# Designing a minibinder against a DUF2480 family protein

The target is a DUF2480 family protein, and the binder is a minibinder of 70 residues.

Target sequence: MSKEIVNRVANSKLITIDLSDYAPKENILIFDVKDLLFEGIILKEKDFRSCLKGFDFSRYKGGTVALYCSAEAVIPMWAYMLVSSYLIPICSNLYFGTKEEVFQKILLKNIFDIDSKRFKEKKVIVKGCSNIPLSESLYVAITQKLQNSVSSLMFGEACSAVPVYKKKK

Starting binder sequence: MSEDKALRRLDRILKILPKDATFVRAEVGNRGGGPRVLLVFEDDDGDDVYVEVDPDDAELFLELLRRRRR

In silico complex, binder last:
Amino acid sequence: MSKEIVNRVANSKLITIDLSDYAPKENILIFDVKDLLFEGIILKEKDFRSCLKGFDFSRYKGGTVALYCSAEAVIPMWAYMLVSSYLIPICSNLYFGTKEEVFQKILLKNIFDIDSKRFKEKKVIVKGCSNIPLSESLYVAITQKLQNSVSSLMFGEACSAVPVYKKKK
Amino acid sequence: MSEDKALRRLDRILKILPKDATFVRAEVGNRGGGPRVLLVFEDDDGDDVYVEVDPDDAELFLELLRRRRR
Repeated sequence: MSKEIVNRVANSKLITIDLSDYAPKENILIFDVKDLLFEGIILKEKDFRSCLKGFDFSRYKGGTVALYCSAEAVIPMWAYMLVSSYLIPICSNLYFGTKEEVFQKILLKNIFDIDSKRFKEKKVIVKGCSNIPLSESLYVAITQKLQNSVSSLMFGEACSAVPVYKKKK
Repeated sequence: MSEDKALRRLDRILKILPKDATFVRAEVGNRGGGPRVLLVFEDDDGDDVYVEVDPDDAELFLELLRRRRR
């Protein structure tokens, strides 16, 4: 049997996953609550509510929004709930956190949304190198997502893969 | 952060806090960097005003506020 036939069979069962492929494609927009604080420090409830009522949310239409407060301040939790109530009907997705934190949260969500049936009985390698920083939680998540579907799970590259899990009979 | 920087922050807050604001309560807030104190005041219109201070500064801030209002 030729080397090419053996390689085709092996390749048909082998899938390589780059976790960076699950990164959000669109830019993440920022809503910074500091802009609604008096002098960037104090929350005055009437002013805060009035500012939200008159706020032009059009730039957030259909977007992915990171909501946070860049002030070195703890504001009441109801303030975040109120801002959220204005943004939810306008944006497509809303998350709490800095732009970077939200980027990682979306990545994590996309990993959990993977259709694991696509990997049924496949040998899967999760790449160890990526063009973006990937947190430890993403590697835990892909393992949690795929382990019960795959025949084996490995880390690294095809030529030097590190075994993680192999299905038992 | 130096003690002088913290005192300047408290002084700025004291200047911008409404003169008629009355202290109501303190709430402990949490951020990734540790506990913070959220002081709640009420102005004459019944509106709540929220001021965040460092936990170590909360008692000092209220004392400074009391002194300004005598």

Every structure and every outcome in this talk was computed, not measured, so whether any of these designs really binds is unknown.

## Round 1: positions 16 and 36

The first round made two mutations to the starting design: isoleucine 16 to threonine, in the first helix, and arginine 36 to proline, in the second strand. Predicted affinity was lower, so the starting design stayed the running best. Neither version had a dependable modelled placement on the target, which means no contacts could be compared. One likely factor is that proline fits poorly inside a strand, because its backbone lacks the hydrogen that strand pairing uses.

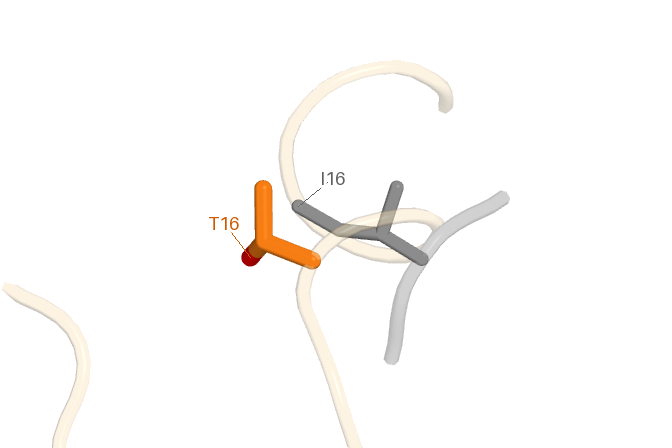
Close-up of isoleucine 16 to threonine, with the old side chain gray, the new one orange and the target's residues blue, though no target residue is close enough to be drawn. Dashes in these pictures mark polar contacts in a single prediction; the description keeps to bonds found in a majority of the models.

## Round 2: positions 9 and 52

Next came arginine 9 to lysine, in the first helix, together with glutamate 52 to arginine, in the third strand. This pair also had lower predicted affinity than the running best, and the starting design was kept. Again there was no reliable pose to read on either side. The first mutation keeps a positive charge, while the second turns a negative one positive. The charge reversal is the more drastic change and perhaps the more costly, but the round can't separate them.

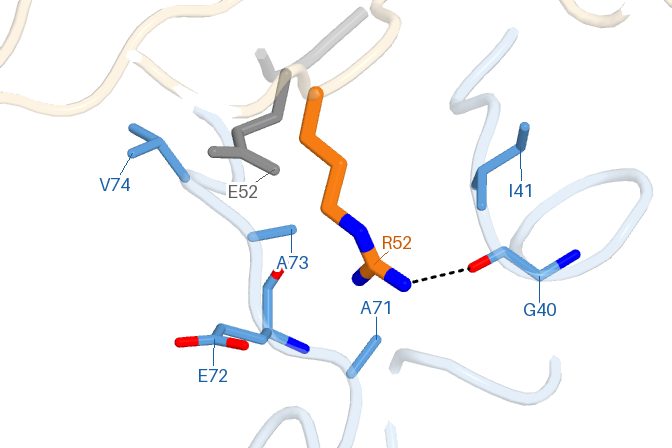
Close-up of glutamate 52 to arginine, with the target's Gly40, Ile41, Ala71, Glu72, Ala73 and Val74.

## Round 3: positions 16, 18 and 45

Three mutations arrived together: isoleucine 16 to valine in the first helix, proline 18 to valine in the loop after it, and aspartate 45 to asparagine in the loop before the third strand. The outcome was lower predicted affinity, and none of the three was carried forward. With no trustworthy placement before or after, the contacts can't explain the result. Valine is a slightly smaller hydrophobic residue than isoleucine, so some lost bulk at position 16 may have contributed.

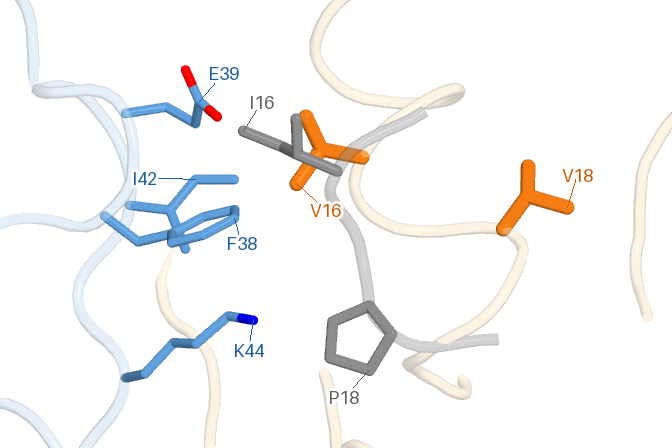
Close-up of isoleucine 16 to valine and proline 18 to valine, with the target's Phe38, Glu39, Ile42 and Lys44.

## Round 4: positions 36, 38 and 48

Arginine 36 to proline returned, now alongside leucine 38 to asparagine, also in the second strand, and aspartate 48 to arginine, in the third. Predicted affinity fell below that of the running best, and the starting design stood. There was still no settled pose. Two of these mutations look unfavorable on general grounds: proline disrupts strands, and asparagine puts a polar group where a greasy one had been. Either could have hidden a benefit from the third.

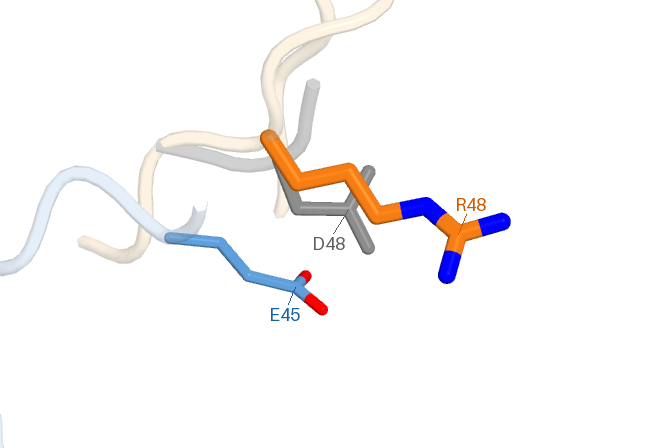
Close-up of aspartate 48 to arginine, with the target's Glu45.

## Round 5: positions 1, 48 and 51

Aspartate 48 to arginine came back in new company: methionine 1 to arginine, at the start of the chain, and valine 51 to alanine, in the third strand. This time predicted affinity was much higher, and all three mutations became part of the running best.

The model now gave a placement clear enough to read. The binder's Arg48 paired with the target's Glu45, backbone to backbone. Ala51 made only slight contact with Ile42, and Arg1 had no lasting contact at all. An aspartate at position 48 would have set one acid near another, so removing that likely repulsion is a reasonable explanation. It remains an inference, because the three mutations were never separated.

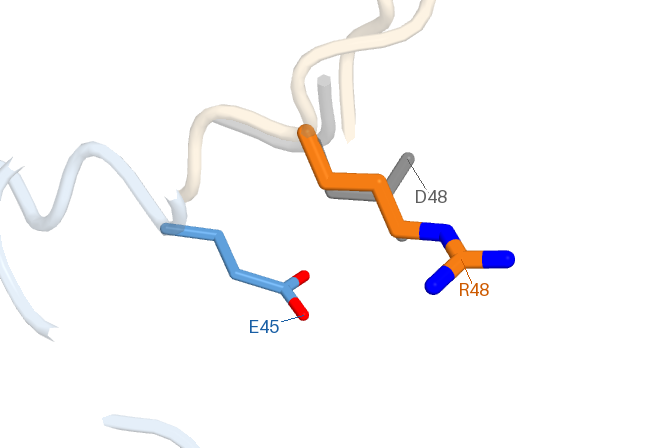
Close-up of aspartate 48 to arginine, with the target's Glu45.

## Round 6: positions 38 and 52

On this new background, leucine 38 became tyrosine and glutamate 52 became aspartate. Predicted affinity was about the same, and the running best was left unchanged.

Leu38 had rested against the target's Pro76. Tyr38 spread over Val74, Ile75 and Pro76, and its side chain hydrogen-bonded to the backbone of Ile75. Position 52 kept its packing against Val74, and the aspartate side chain added a hydrogen bond to that residue's backbone. Against these gains, the binder's Arg9 lost its side-chain hydrogen bond to the backbone of Glu72. Gains and loss may simply have offset each other.

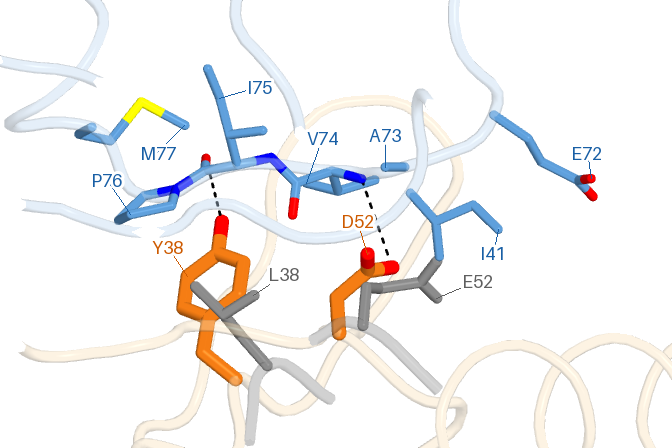
Close-up of leucine 38 to tyrosine and glutamate 52 to aspartate, with the target's Ile41, Glu72, Ala73, Val74, Ile75, Pro76 and Met77.

## Round 7: positions 13, 48 and 52

This round combined isoleucine 13 to valine, in the first helix, with arginine 48 to asparagine and glutamate 52 to arginine, both in the third strand. Predicted affinity was much lower, and the running best stayed put.

Before the change, Ile13 packed against the target's Ile41, Arg48 made its backbone pairing with Glu45, and Glu52 lay against Val74. Afterward the model no longer placed the binder dependably, so all three contacts were gone from view. Losing the positive charge near Glu45 may have hurt, but the blame can't be divided.

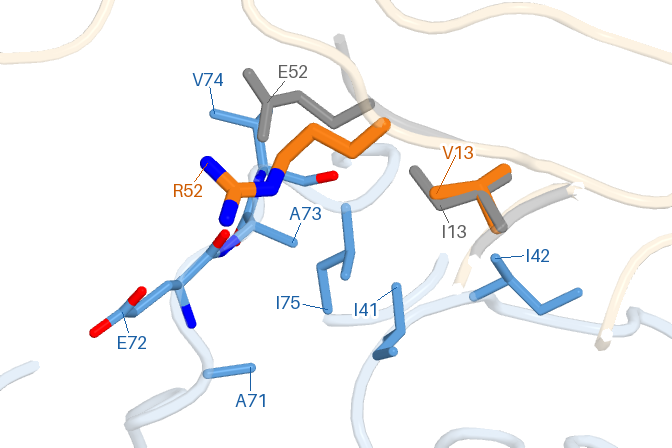
Close-up of glutamate 52 to arginine and isoleucine 13 to valine, laid onto the earlier design's pose, with the target's Ile41, Ile42, Ala71, Glu72, Ala73, Val74 and Ile75.

## Round 8: positions 47, 48 and 51

Three third-strand mutations followed: aspartate 47 to asparagine, arginine 48 to glutamine and alanine 51 to tyrosine. The set had much lower predicted affinity and was dropped.

In the running best, the binder's Asp47 packed on the target's Lys46 and used its side chain to hydrogen-bond to that residue's backbone. Arg48 paired with Glu45, and Ala51 sat lightly by Ile42. None of this survived in a dependable pose. The charges at 47 and 48 are opposite to those of the lysine and glutamate they face, and neutralizing both probably weakened the match. The bulk of tyrosine at 51 may also have been hard to fit.

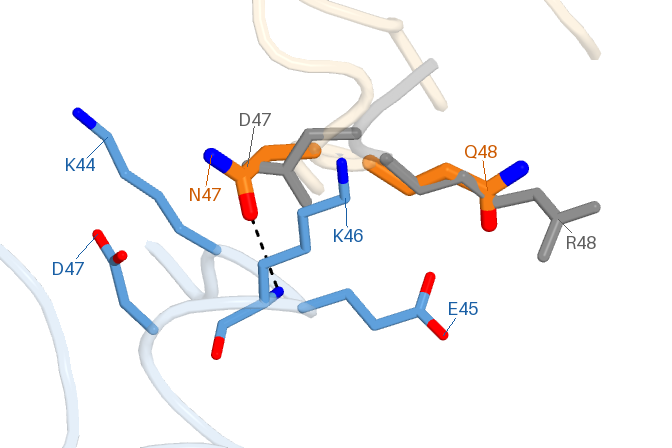
Close-up of aspartate 47 to asparagine and arginine 48 to glutamine, with the target's Lys44, Glu45, Lys46 and Asp47.

## Round 9: positions 11, 16 and 23

Here aspartate 11 became arginine and isoleucine 16 became leucine, both in the first helix, while phenylalanine 23 became leucine in the first strand. Predicted affinity barely moved, and the running best was retained.

Leu16 packed on the same four target residues as Ile16 had: Phe38, Glu39, Ile41 and Ile42. Positions 11 and 23 made no lasting contact with the target in either version. Elsewhere, the binder's Leu17 gained packing on Ile42 while Val49 lost it. Leucine and isoleucine are equal in size and equally greasy, which probably explains the even result.

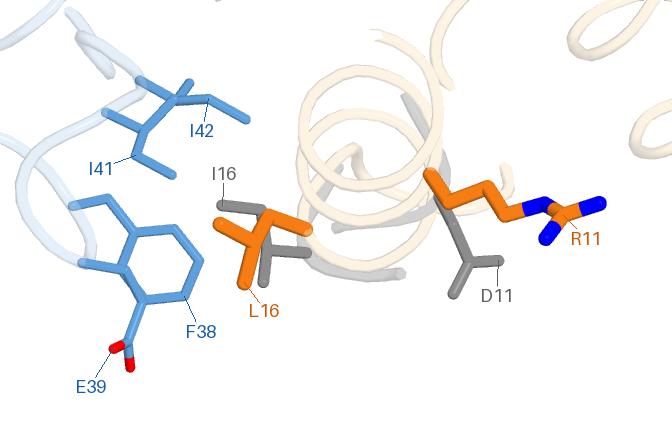
Close-up of isoleucine 16 to leucine and aspartate 11 to arginine, with the target's Phe38, Glu39, Ile41 and Ile42.

## Round 10: positions 9 and 38

Arginine 9 to glycine was paired with leucine 38 to phenylalanine. The prediction was for much lower affinity, and neither mutation was kept.

Arg9's side chain had hydrogen-bonded to the backbone of the target's Glu72, and Leu38 had packed on Pro76. Afterward no reliable pose remained. Glycine has no side chain to reach Glu72, so the loss at position 9 is a plausible cause, though phenylalanine's extra size at 38 can't be ruled out.

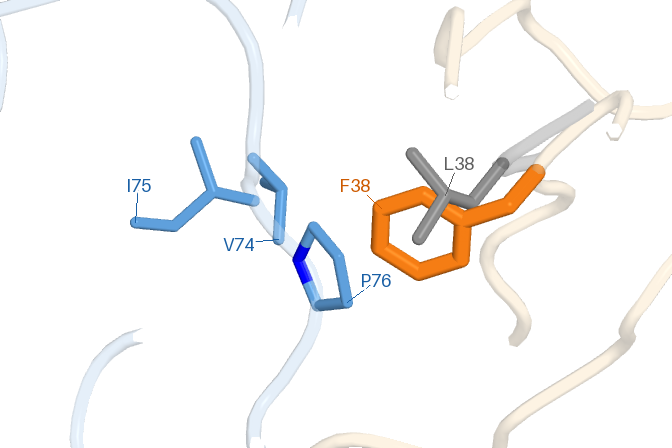
Close-up of leucine 38 to phenylalanine, with the target's Val74, Ile75 and Pro76.

## Round 11: positions 30 and 36

Asparagine 30 to histidine, in the first strand, came with arginine 36 to leucine, in the second. Predicted affinity was lower, and the running best held.

The contacts changed little. Asn30 had only grazed the target's Val74, and His30 lost even that. At position 36, arginine and leucine both packed on Val74. These contacts don't really explain the drop. Leucine does give up arginine's positive charge, which may matter more than the packing shows.

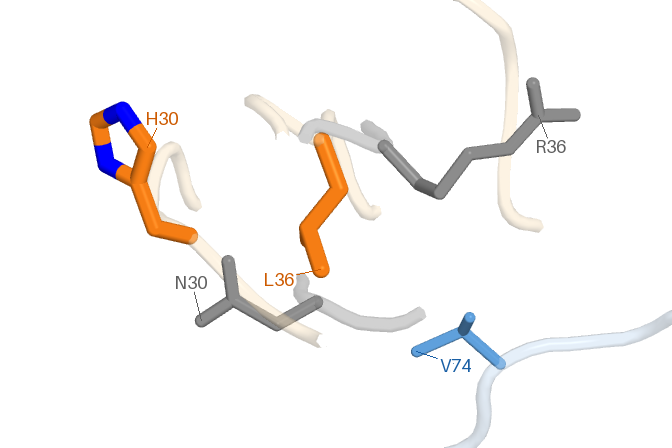
Close-up of arginine 36 to leucine and asparagine 30 to histidine, with the target's Val74.

## Round 12: positions 12, 45 and 52

Arginine 12 to phenylalanine, in the first helix, joined aspartate 45 to glutamate and another appearance of glutamate 52 to arginine. Predicted affinity was much lower, and all three were set aside.

Arg12 had packed on the target's Ile41, Asp45 had hydrogen-bonded to Lys46 through its own backbone, and Glu52 had lain against Val74. The new version had no dependable placement. Arginine at 52 had now been present in three rounds with lower predictions, always in company, which hints that a positive charge suits that spot poorly.

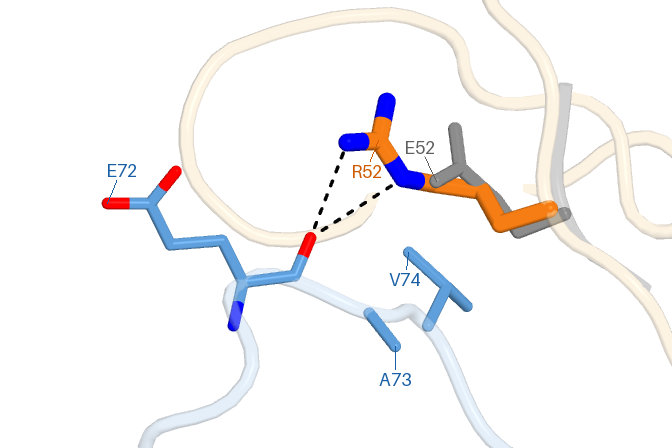
Close-up of glutamate 52 to arginine, with the target's Glu72, Ala73 and Val74.

## Round 13: positions 16 and 52

Isoleucine 16 became methionine, and glutamate 52 became aspartate. Predicted affinity was much higher, and both mutations entered the running best.

Met16 kept the packing on Phe38, Glu39, Ile41 and Ile42. Asp52 packed on Ala73 as well as Val74, and its side chain hydrogen-bonded to the backbone of Val74. The binder's Ala51 now packed properly on Ile42, while Asp45 lost its backbone hydrogen bond to Lys46. The new polar contact at 52 probably helped, yet it had also appeared in round 6 without a net gain, so the credit stays with the pair.

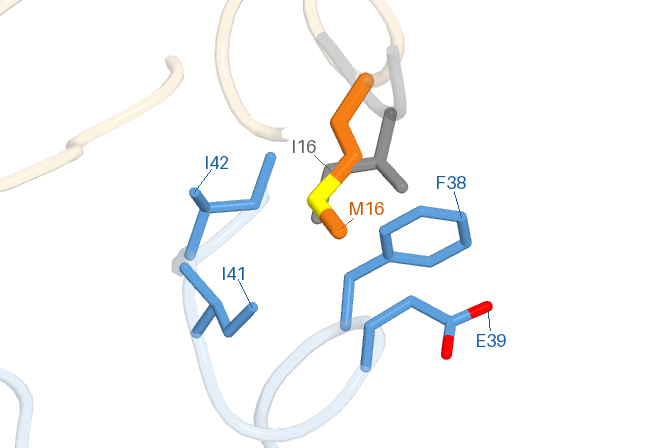
Close-up of isoleucine 16 to methionine, with the target's Phe38, Glu39, Ile41 and Ile42.

## Round 14: positions 9 and 38

Arginine 9 to alanine was combined with leucine 38 to tyrosine. Predicted affinity came out much lower, and the running best was unchanged.

Arg9 had touched the target's Ile41 and Glu72 only lightly in this model, and Ala9 reached neither. Tyr38 actually widened its packing from Pro76 to include Val74, and the binder's Arg31 gained a side-chain hydrogen bond to the backbone of Ala71. Since the same tyrosine had been roughly neutral alongside aspartate 52 in round 6, the loss of arginine's long, charged side chain is the likelier problem.

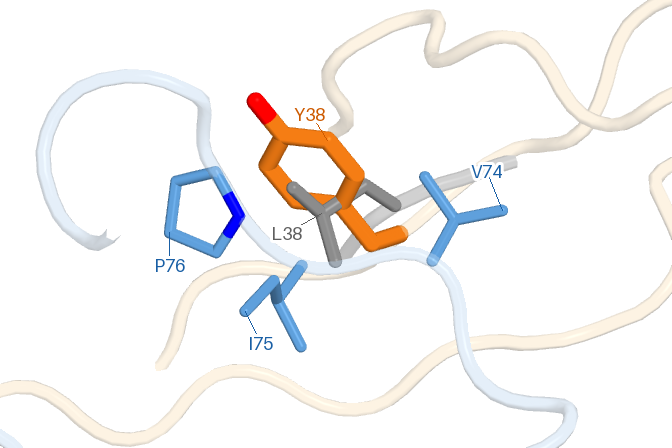
Close-up of leucine 38 to tyrosine, with the target's Val74, Ile75 and Pro76.

## Round 15: positions 31, 38 and 56

The mutations were arginine 31 to lysine, in the loop after the first strand, leucine 38 to arginine, and aspartate 56 to glutamate, in the second helix. Predicted affinity was much lower, and none was adopted.

Arg31 had packed on the target's Glu72, Ala73 and Val74, with a side-chain hydrogen bond to the backbone of Glu72. Lys31 bonded to the backbones of Cys69 and Ala71 instead, but packed only on Glu72. Arg38 kept contact with Pro76 and gained a hydrogen bond to Val74's backbone. Position 56 made no lasting contact either way. Nearby, the binder's Asp47 lost its hydrogen bond to Lys46 and sat close to the like-charged Glu45, a probable penalty, even though Asp45 formed a salt bridge with Lys46 and Met16's backbone bonded to Lys44.

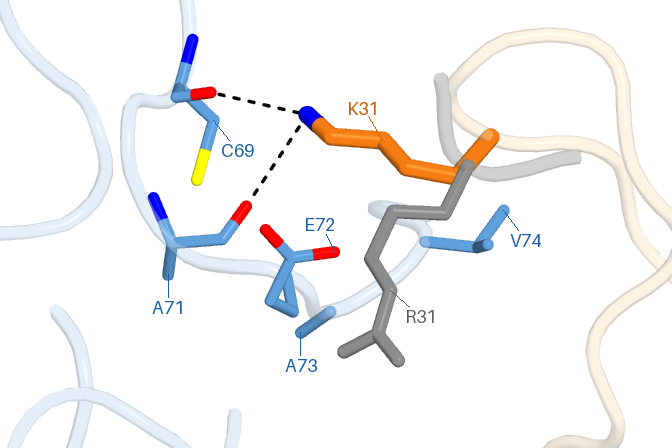
Close-up of arginine 31 to lysine, with the target's Cys69, Ala71, Glu72, Ala73 and Val74.

## Round 16: positions 31 and 47

Arginine 31 to lysine appeared again, this time with aspartate 47 to asparagine. The result was lower predicted affinity, and the running best remained.

Lys31 again bonded to the backbones of Cys69 and Ala71, and it packed on Glu72 and Val74 but not Ala73. Asn47 still packed on the target's Lys46 but lost the side-chain hydrogen bond to its backbone. Ala51 no longer packed on Ile42, though Met16's backbone gained a bond to Lys44. Asparagine's lack of charge beside a lysine may be part of the cost.

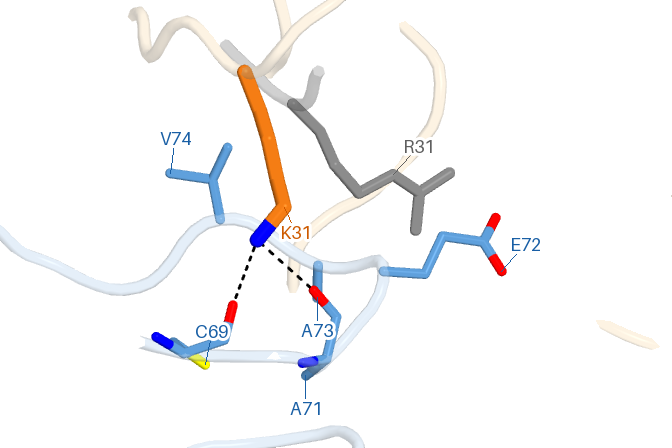
Close-up of arginine 31 to lysine, with the target's Cys69, Ala71, Glu72, Ala73 and Val74.

## Round 17: positions 16 and 49

Methionine 16 became leucine, and valine 49, in the third strand, became leucine too. Predicted affinity was higher, and both mutations were carried into the running best.

Leu16 packed on Phe38 and Glu39 but no longer on Ile41 or Ile42, while Leu49 kept valine's contacts with Ile42 and Lys44. The gains lay along the first helix: the binder's Lys5 formed a salt bridge with Glu72, Arg9 packed on Ile41, and Arg12's side chain hydrogen-bonded to the backbone of Glu39. Ala51 lost its packing on Ile42. The added charge pairing may have outweighed the lost packing.

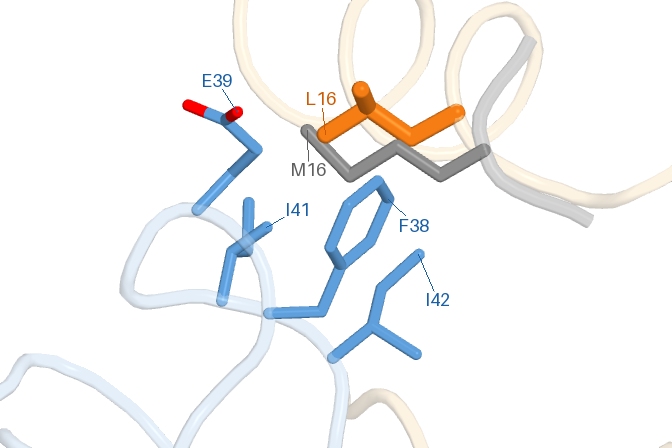
Close-up of methionine 16 to leucine, with the target's Phe38, Glu39, Ile41 and Ile42.

## The final design

The design from round 17 was the best overall, with much higher predicted affinity than the starting design and a confidently modelled interface.

Final binder sequence: RSEDKALRRLDRILKLLPKDATFVRAEVGNRGGGPRVLLVFEDDDGDRLYADVDPDDAELFLELLRRRRR

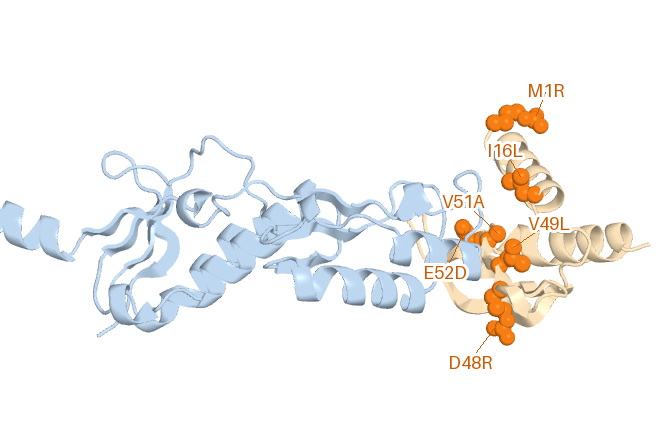
The whole final complex, with the target pale blue, the binder pale orange, and the side chains that differ from the start shown as orange spheres.

## What this target wants from a binder

The predictions favor a first helix that is greasy where it meets Phe38, Ile41 and Ile42 and positively charged around them. Position 16 wants a large hydrophobic residue: leucine and methionine did well, while threonine and valine appeared only in losing sets. Ile13 packs on Ile41, and the one set that shortened it lost. Arginine is favored at 9 and 12, and Lys5 pairs with the target's Glu72.

The third strand needs its charges matched to the target's. Arginine at 48 suits the neighborhood of Glu45, and aspartate at 47 suits Lys46; neutral replacements at either position always came in losing sets. At 52, aspartate reaches the backbone of Val74, whereas arginine is best avoided. Leucine at 49 and a small alanine at 51 are the favored choices there. Tyr50 was never varied, but it contacts Leu43, Pro76 and Trp78 and looks worth keeping.

Around Val74 and Pro76, leucine at 38 is the safe choice. Tyrosine was tolerated once, while asparagine, phenylalanine and arginine appeared only in losing sets. Arginine is preferred at 31 over lysine, and at 36 over proline or leucine. Most of these mutations were tested in company, so each preference is a lead to test alone, not a settled rule.